The target is a CdiI immunity protein domain-containing protein from Bacteroidales.

Target sequence: MNSDLLFYLFNDFIGGADDDNLSMKYLNLDLNDSCSLRKFICDEIKPFFEAHFSLAQKEELYAFLLKLESGEIKLDVNEFENQLFPFNTPNNLHGFYKIIRNVLYE

Starting nanobody, numbered sequentially along the chain: QVQLQESGGGLVQAGGSLRLSCAASGSITSDYLSGWYRQAPGKQREFVAISKGDRTRYAGSVKGRFTISRDNAKNTVYLQMNSLEPEDTAVYYCNVRQGGNQYWGQGTQVTVSA

Folding the sequences together gives this model.
């Protein structure tokens, strides 16, 4: 089990192009702010998740998020930064994973 | 599954040019994300370039010198590297993302001599 599906959630934001209106909209997004994060996941991520993830992929991501939340596995911050998202890497990765799981599955 | 094969690496003098190729095969579609990363000895793998639809992004150290492109008929991604410097010496890896999966090639060595 690896981070591929977690990053697939953010597929539209990978490599954040300077001339991409969607990426520019979120340059100042603070993923540490739970209200901003929830809104971002609801607005941009959940529609992609519903449209592009198979049932098996949704189940796999759920299990992966639980392991990240529990600390059983840890994501290297450099791995997140190598995706080159337009927004900054959150400091509270535990809270970040929990909010993602909450919004996508509940 | 997608298989990636890089080619085009080699030894070149500073100021020279190389073109890297990454042939994608297997269950490939034309709407994949593609990119190039590199790893010098003793360093972490670092981003070089990414192609996202008709948009591209480059690491600051290579912008203006390197160009990523693709030929969808051949399912091949290219990295044109101009004005090469010794600091560009590294193993270059092709990366493709499709359908929630990330694929990597075995890498091709680029060595730039002073």
């Amino acid at each position: 089990m690896n981070s591929d599906l977690l990053f697939y959630l953010f597929n539209d934001f990978i490599g954040g192009a300077d001339d991409d209106n969607l990426s520019m909209k979120y340059l100042n997004l603070d993923l540490n702010d739970s209200c901003s994060l929830r809104k971002f996941i609801c607005d941009e991520i959940k529609p992609f998740f519903e449209a592009h993830f198979s049932l098996a992929q949704k189940e796999e991501l759920y299990a992966f998020l639980l392991k990240l939340e529990s600390g059983e596995i840890k994501l290297d911050v450099n791995e997140f930064e190598n995706q080159l998202f337009p927004f900054n890497t959150p400091n509270n990765l535990h809270g970040f994973y929990k909010i993602i799981r909450n919004v996508l599955y509940e | 599954q997608v298989q990636l094969q890089e080619s085009g690496g080699g030894l070149v003098q500073a100021g020279g040019s190389l073109r890297l190729s990454c042939a994608a095969s297997g269950s490939i579609t034309s709407d994949y994300l593609s990119g190039w990363y590199r790893q010098a000895p003793g360093k972490q793998r670092e981003f070089v370039a990414i192609s996202k639809g008709d948009r591209t992004r480059y690491a600051g150290s290579v912008k203006g010198r390197f160009t990523i492109s693709r030929d969808n008929a051949k399912n091949t991604v290219y990295l044109q590297m101009n004005s090469l410097e010794p600091e560009d010496t590294a193993v270059y890896y092709c990366n493709v993302r499709q359908g929630g999966n990330q694929y990597w090639g075995q890498g091709t060595q680029v060595t730039v001599s002073a």

Every structure and binding outcome described here came from computation rather than measurement.

## Round 1: R97S/G99H

The CDR3 pair R97S/G99H was predicted to destabilize the complex severely. In the starting baseline, Arg97 lay against target Ile14 and hydrogen-bonded to target Gln83, while the Gly99 backbone bonded to target Gln57. The variant had no reliable binding geometry, and the two substitutions could not be judged separately.

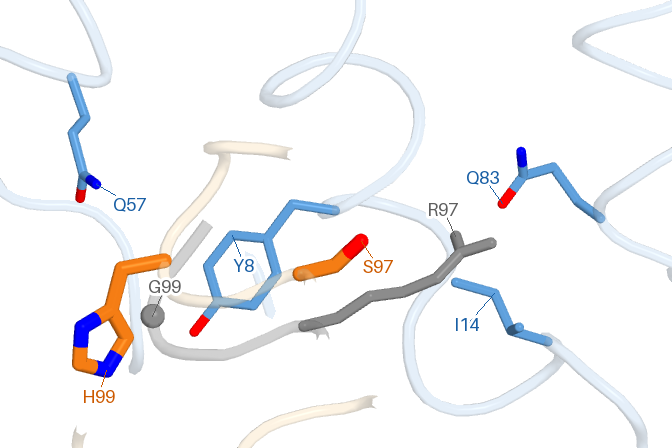
R97S/G99H near target Tyr8, Ile14, Gln57 and Gln83, with old side chains gray, new ones orange and target residues blue. Throughout, dashed lines are the polar contacts of just the one model drawn; the description keeps to bonds found in a majority of the models.

## Round 2: K52L

With K52L in CDR2, computed binding went down sharply. Lys52 had rested on target Asp12 and donated hydrogen bonds to the backbone of Asp12 and Ile14. Leucine has no side-chain donor for those carbonyls, which may explain why no convincing complex emerged.

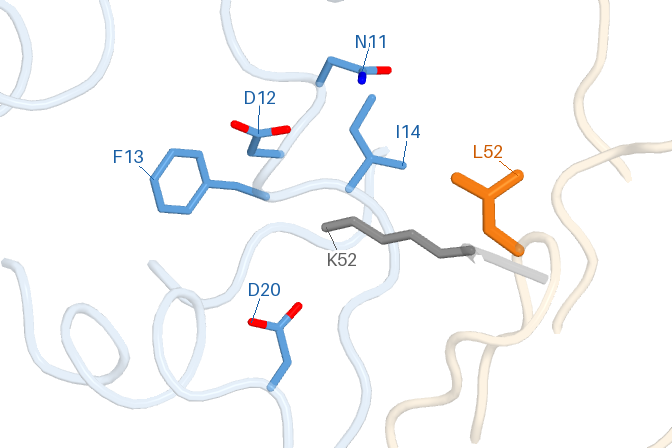
K52L beside target Asn11, Asp12 and Ile14.

## Round 3: G99I

G99I, in CDR3, was predicted to be strongly destabilizing. Gly99 had reached target Gln57 through its backbone, and the variant could not be placed with confidence. A β-branched side chain may have crowded the site or disfavored the loop shape behind that bond.

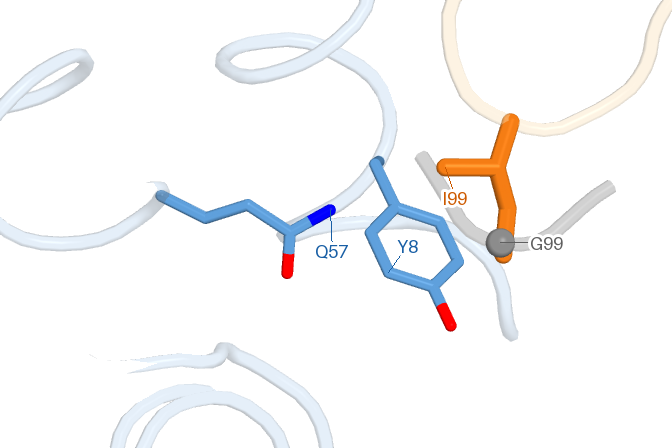
G99I with target Tyr8 and Gln57.

## Round 4: R55K/R97T

Computed binding fell steeply for R55K/R97T. Arg55 in CDR2 had leaned on target Asp20, and lysine preserved its charge. Threonine, however, lacks the reach with which Arg97 spanned target Ile14 and Gln83. That made it the likelier cause, although the uncertain model could not settle the matter.

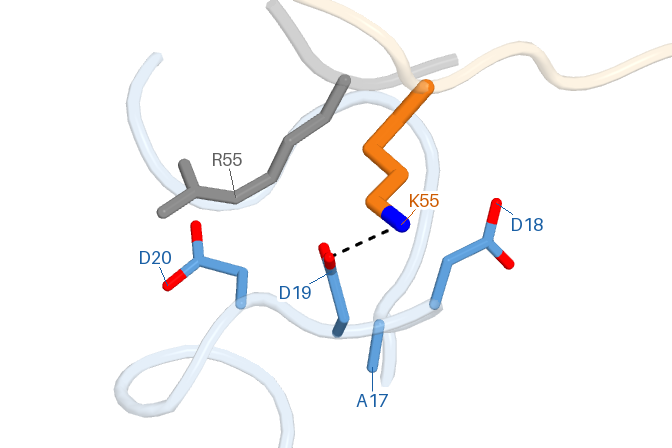
R55K beside target Asp18, Asp19 and Asp20.

## Round 5: R55Q

R55Q left computed binding essentially unchanged, and the baseline was retained. Gln55 only grazed target Asp19 and Asp20, where arginine had rested on Asp20. Despite the acidic surroundings, a positive charge here appeared dispensable.

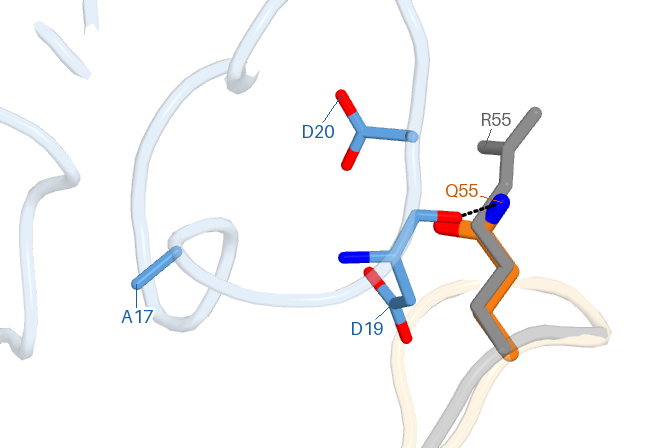
R55Q near target Asp19 and Asp20.

## Round 6: Q102N

The CDR3 substitution Q102N was predicted to destabilize the complex. Gln102 had lain against target Asp4, hydrogen-bonding through both backbone and side chain. Asparagine offers the same amide one methylene closer to the backbone, perhaps too short a reach, though no dependable structure was available to confirm this.

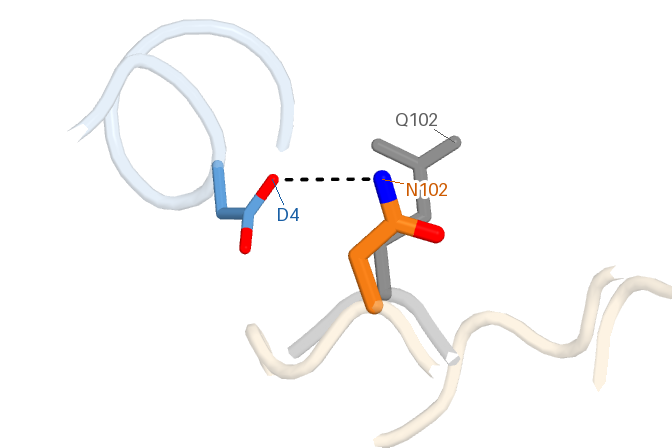
Q102N next to target Asp4.

## Round 7: R97F

Computed binding went down with R97F. Phenylalanine could in principle cover target Ile14, but it cannot replace arginine's hydrogen bond to target Gln83. The binding mode became uncertain, suggesting that hydrophobic bulk alone was insufficient.

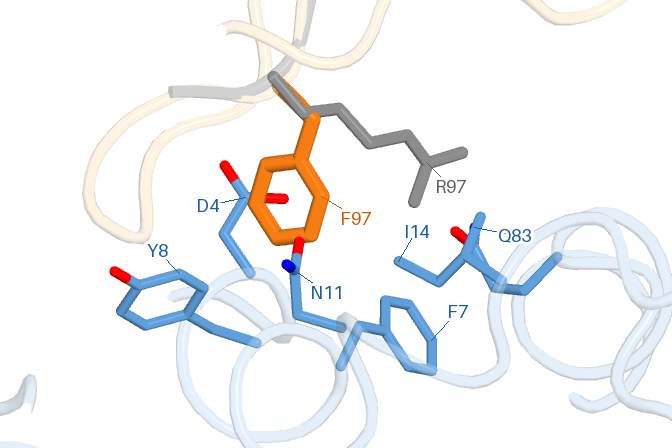
R97F among target Phe7, Tyr8, Ile14 and Gln83.

## Round 8: K52R/N101Y

K52R/N101Y was predicted to stabilize the complex greatly and became the baseline. Arg52 kept lysine's contact with target Asp12 and its bond to the Ile14 backbone, while the other backbone bond shifted from Asp12 to Asn11. In CDR3, Asn101 had merely brushed target Asp4, whereas Tyr101 met target Leu5 and hydrogen-bonded to Glu60. Binder Arg55 also settled against target Asp19.

Both substitutions made chemical sense: a guanidinium can bridge several carbonyls, and tyrosine combines a nonpolar ring with a polar tip. This round did not separate their contributions.

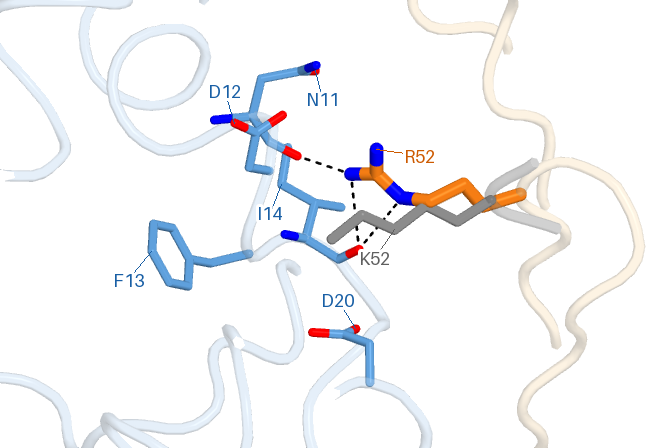
K52R beside target Asn11, Asp12 and Ile14.

## Round 9: R97Q

R97Q brought a large drop in computed binding. Gln97 made only glancing contact with target Ile14 and Gln83. Elsewhere, Arg52 lost its bond to the target Ile14 backbone, and Tyr101 lost both target Leu5 and Glu60. Arginine at 97 thus seemed to help seat CDR2 as well as its own loop.

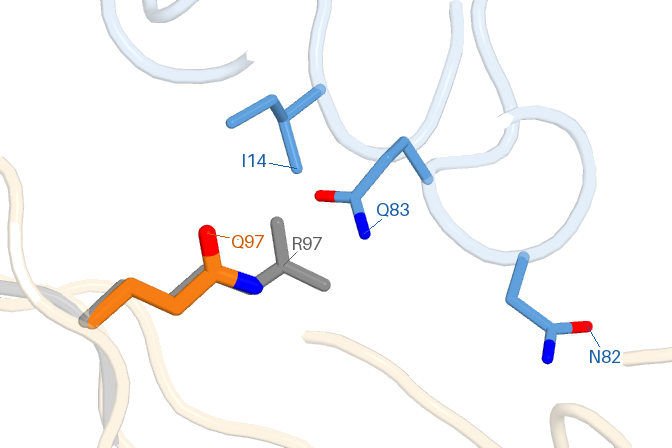
R97Q with target Ile14, Asn82 and Gln83.

## Round 10: R57K/Y101N

Together, R57K/Y101N were predicted to destabilize the complex markedly. In CDR2, Arg57 had lain on target Gly15, but lysine only skimmed Gly15, Gly16 and Leu84. Returning to Asn101 gave up target Leu5 and Glu60, and Arg55 left target Asp19. A new salt bridge from Arg52 to target Asp12 evidently did not compensate.

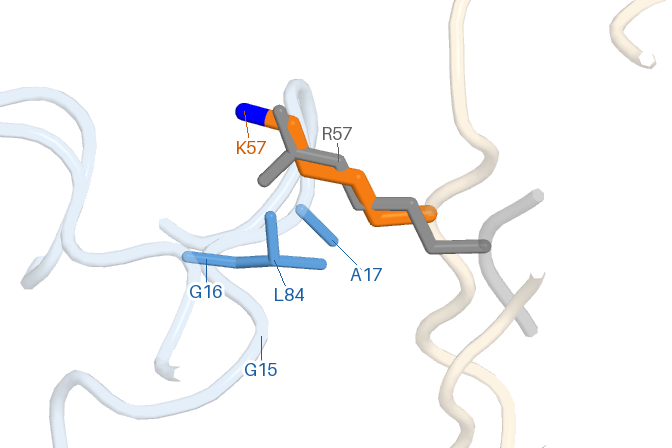
R57K near target Gly15, Gly16 and Leu84.

## Round 11: I50M/Y101H

For I50M/Y101H, computed binding went down. Met50 in CDR2 fitted against target Ile14 and Gly15, which isoleucine had scarcely reached. His101, however, traded the Leu5 and Glu60 interactions for faint contact with target Asp4 and Gln57, and Arg55 again left target Asp19. The shorter ring probably cost more than any benefit from methionine.

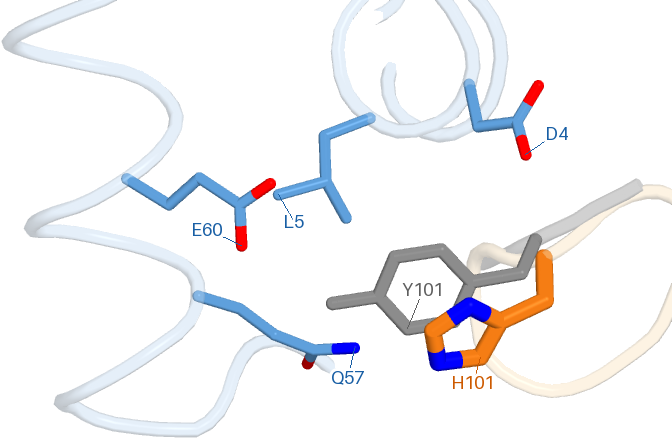
Y101H with target Asp4, Leu5, Gln57 and Glu60.

## Round 12: L33I

L33I, in CDR1, was predicted to stabilize the complex and was carried forward. Leu33 had rested on target Ile14, yet Ile33 only brushed target Asn11. Meanwhile, Arg52 gained a salt bridge to target Asp12. The local contacts did not explain the improvement, which may have been indirect.

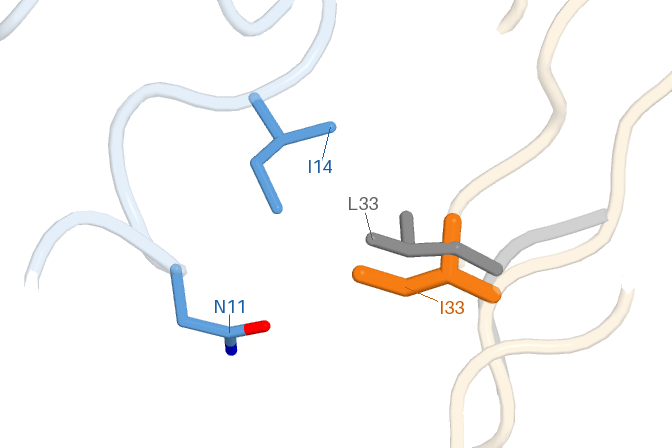
L33I near target Asn11 and Ile14.

## Round 13: T56S/R57S

Computed binding went up with the CDR2 pair T56S/R57S, which set a new baseline. Position 56 remained in marginal contact with target Asp18. Ser57 kept the hydrogen bond that Arg57 was by then making to the target Gly15 backbone, and it nestled against Gly15 and Asp18. Target Asp18 also gained a bond to the binder's Tyr58 backbone and a salt bridge to framework Lys63. The smaller side chains may have let this target loop approach more closely, but neither was tested alone.

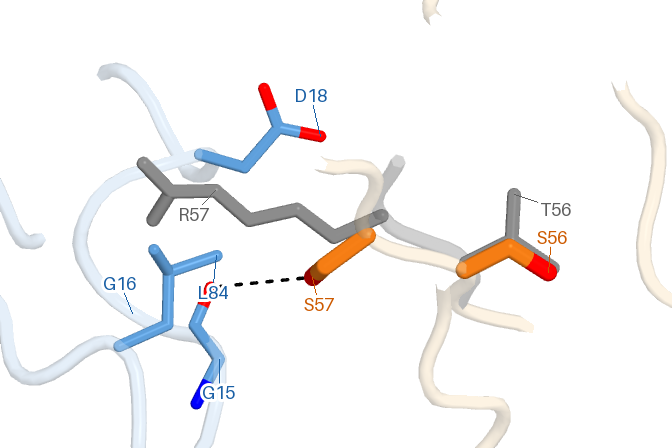
T56S/R57S beside target Gly15, Gly16 and Asp18.

## Round 14: S56E/G99N

S56E/G99N made no appreciable difference to computed binding and was not kept. Asn99 preserved the backbone bond to target Gln57, so glycine was not obligatory, and Ile33 gained contact with target Ile14. Glu56 found no stable partner, while Ser57, Tyr58 and Lys63 all lost target Asp18, possibly through repulsion between the carboxylates. Either gains offset these losses or the Asp18 contacts mattered only modestly.

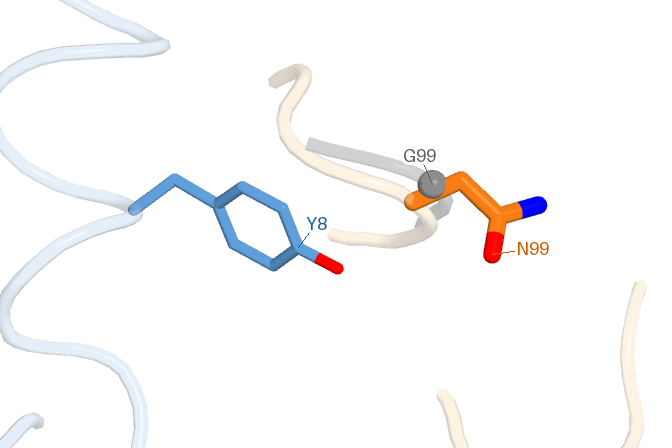
G99N near target Tyr8.

## Round 15: Y58K/G100W

A severe destabilization was predicted for Y58K/G100W, which yielded no trustworthy complex. Tyr58 in CDR2 had bonded to target Asp18 through its backbone, something lysine could also do. Gly100 in CDR3 had sat lightly among target Asp4, Leu5, Tyr8 and Gln57, where an indole may not fit. Crowding was plausible, but was not isolated as the cause.

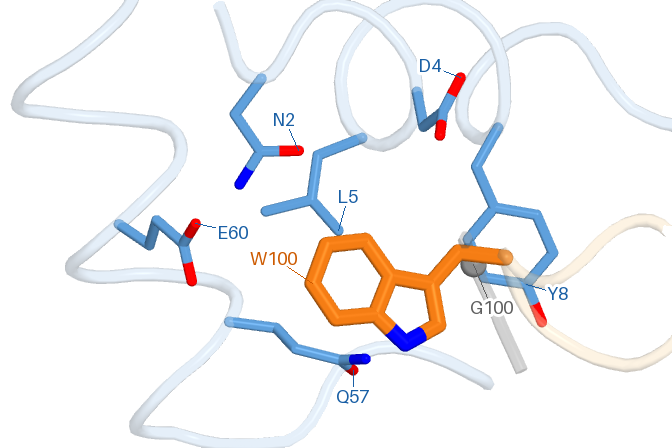
G100W among target Asp4, Leu5, Tyr8 and Gln57.

## Round 16: Y101Q

Y101Q lowered computed binding. Gln101 lost target Leu5 and Glu60 and only grazed Asp4. New contacts from framework Gln44 to target Asp76 and from Arg55 to target Asp19 did not make up the difference. This single substitution showed that tyrosine contributed in its own right, probably by reaching both a nonpolar and an acidic partner.

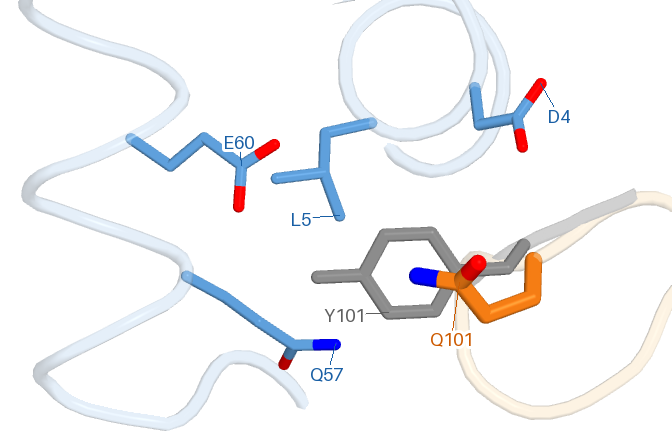
Y101Q with target Asp4, Leu5 and Glu60.

## Round 17: Y58F/G100P

With Y58F/G100P, computed binding went down steeply. Phe58 retained the backbone bond to target Asp18, and Pro100 gained contact with target Tyr8. Gln44 and Arg55 again picked up target Asp76 and Asp19. However, Gly99 lost target Gln57, and Tyr101 lost target Leu5 and Glu60. Losses on both sides of the proline suggested that its rigid ring had distorted CDR3.

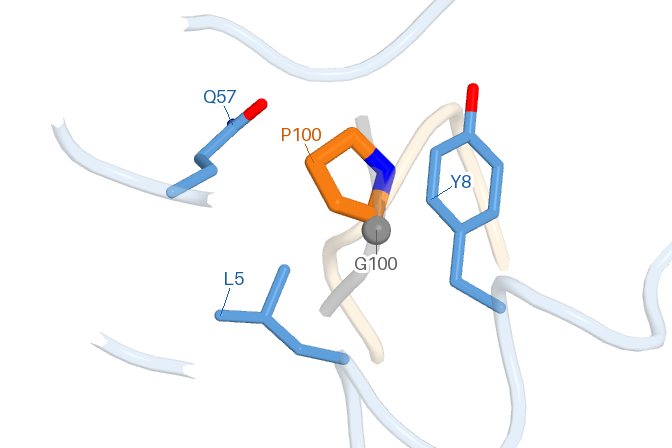
G100P near target Leu5, Tyr8 and Gln57.

## What the target favors

The best design was the round 13 baseline, carrying L33I/K52R/T56S/R57S/N101Y. It had a confidently modelled interface and far higher computed binding than the starting nanobody.

Final sequence: QVQLQESGGGLVQAGGSLRLSCAASGSITSDYISGWYRQAPGKQREFVAISRGDRSSYAGSVKGRFTISRDNAKNTVYLQMNSLEPEDTAVYYCNVRQGGYQYWGQGTQVTVSA

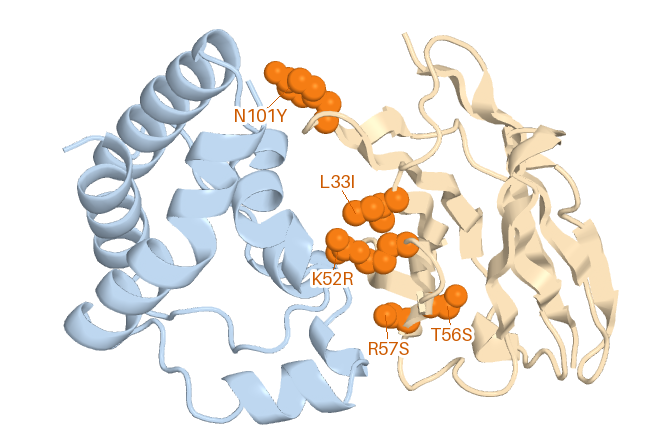
The final complex, with the target pale blue, the binder pale orange and the substituted side chains as orange spheres.

In CDR3, the predictions favored long side chains with polar ends: Arg97 across target Ile14 and Gln83, Tyr101 across Leu5 and Glu60, and Gln102 at Asp4. In CDR2, they favored a long, basic donor at 52 for the target backbone around Asn11 to Ile14, and serines at 56 and 57 beside the Gly15 to Asp18 loop. Isoleucine was preferred to leucine at 33. Arg55 ended in a salt bridge with target Asp19, although glutamine had been tolerated earlier. Framework Tyr37, Gln44, Arg45 and Phe47, never varied, covered target Asn78, Asn82 and Leu84.

The predictions argued against replacing Arg97, placing leucine at 52, or shortening the side chains at 101 and 102. They also disfavored isoleucine at 99 and, on the evidence of paired substitutions only, tryptophan or proline at 100. New contacts did not pay off when they came at the expense of the CDR3 interactions.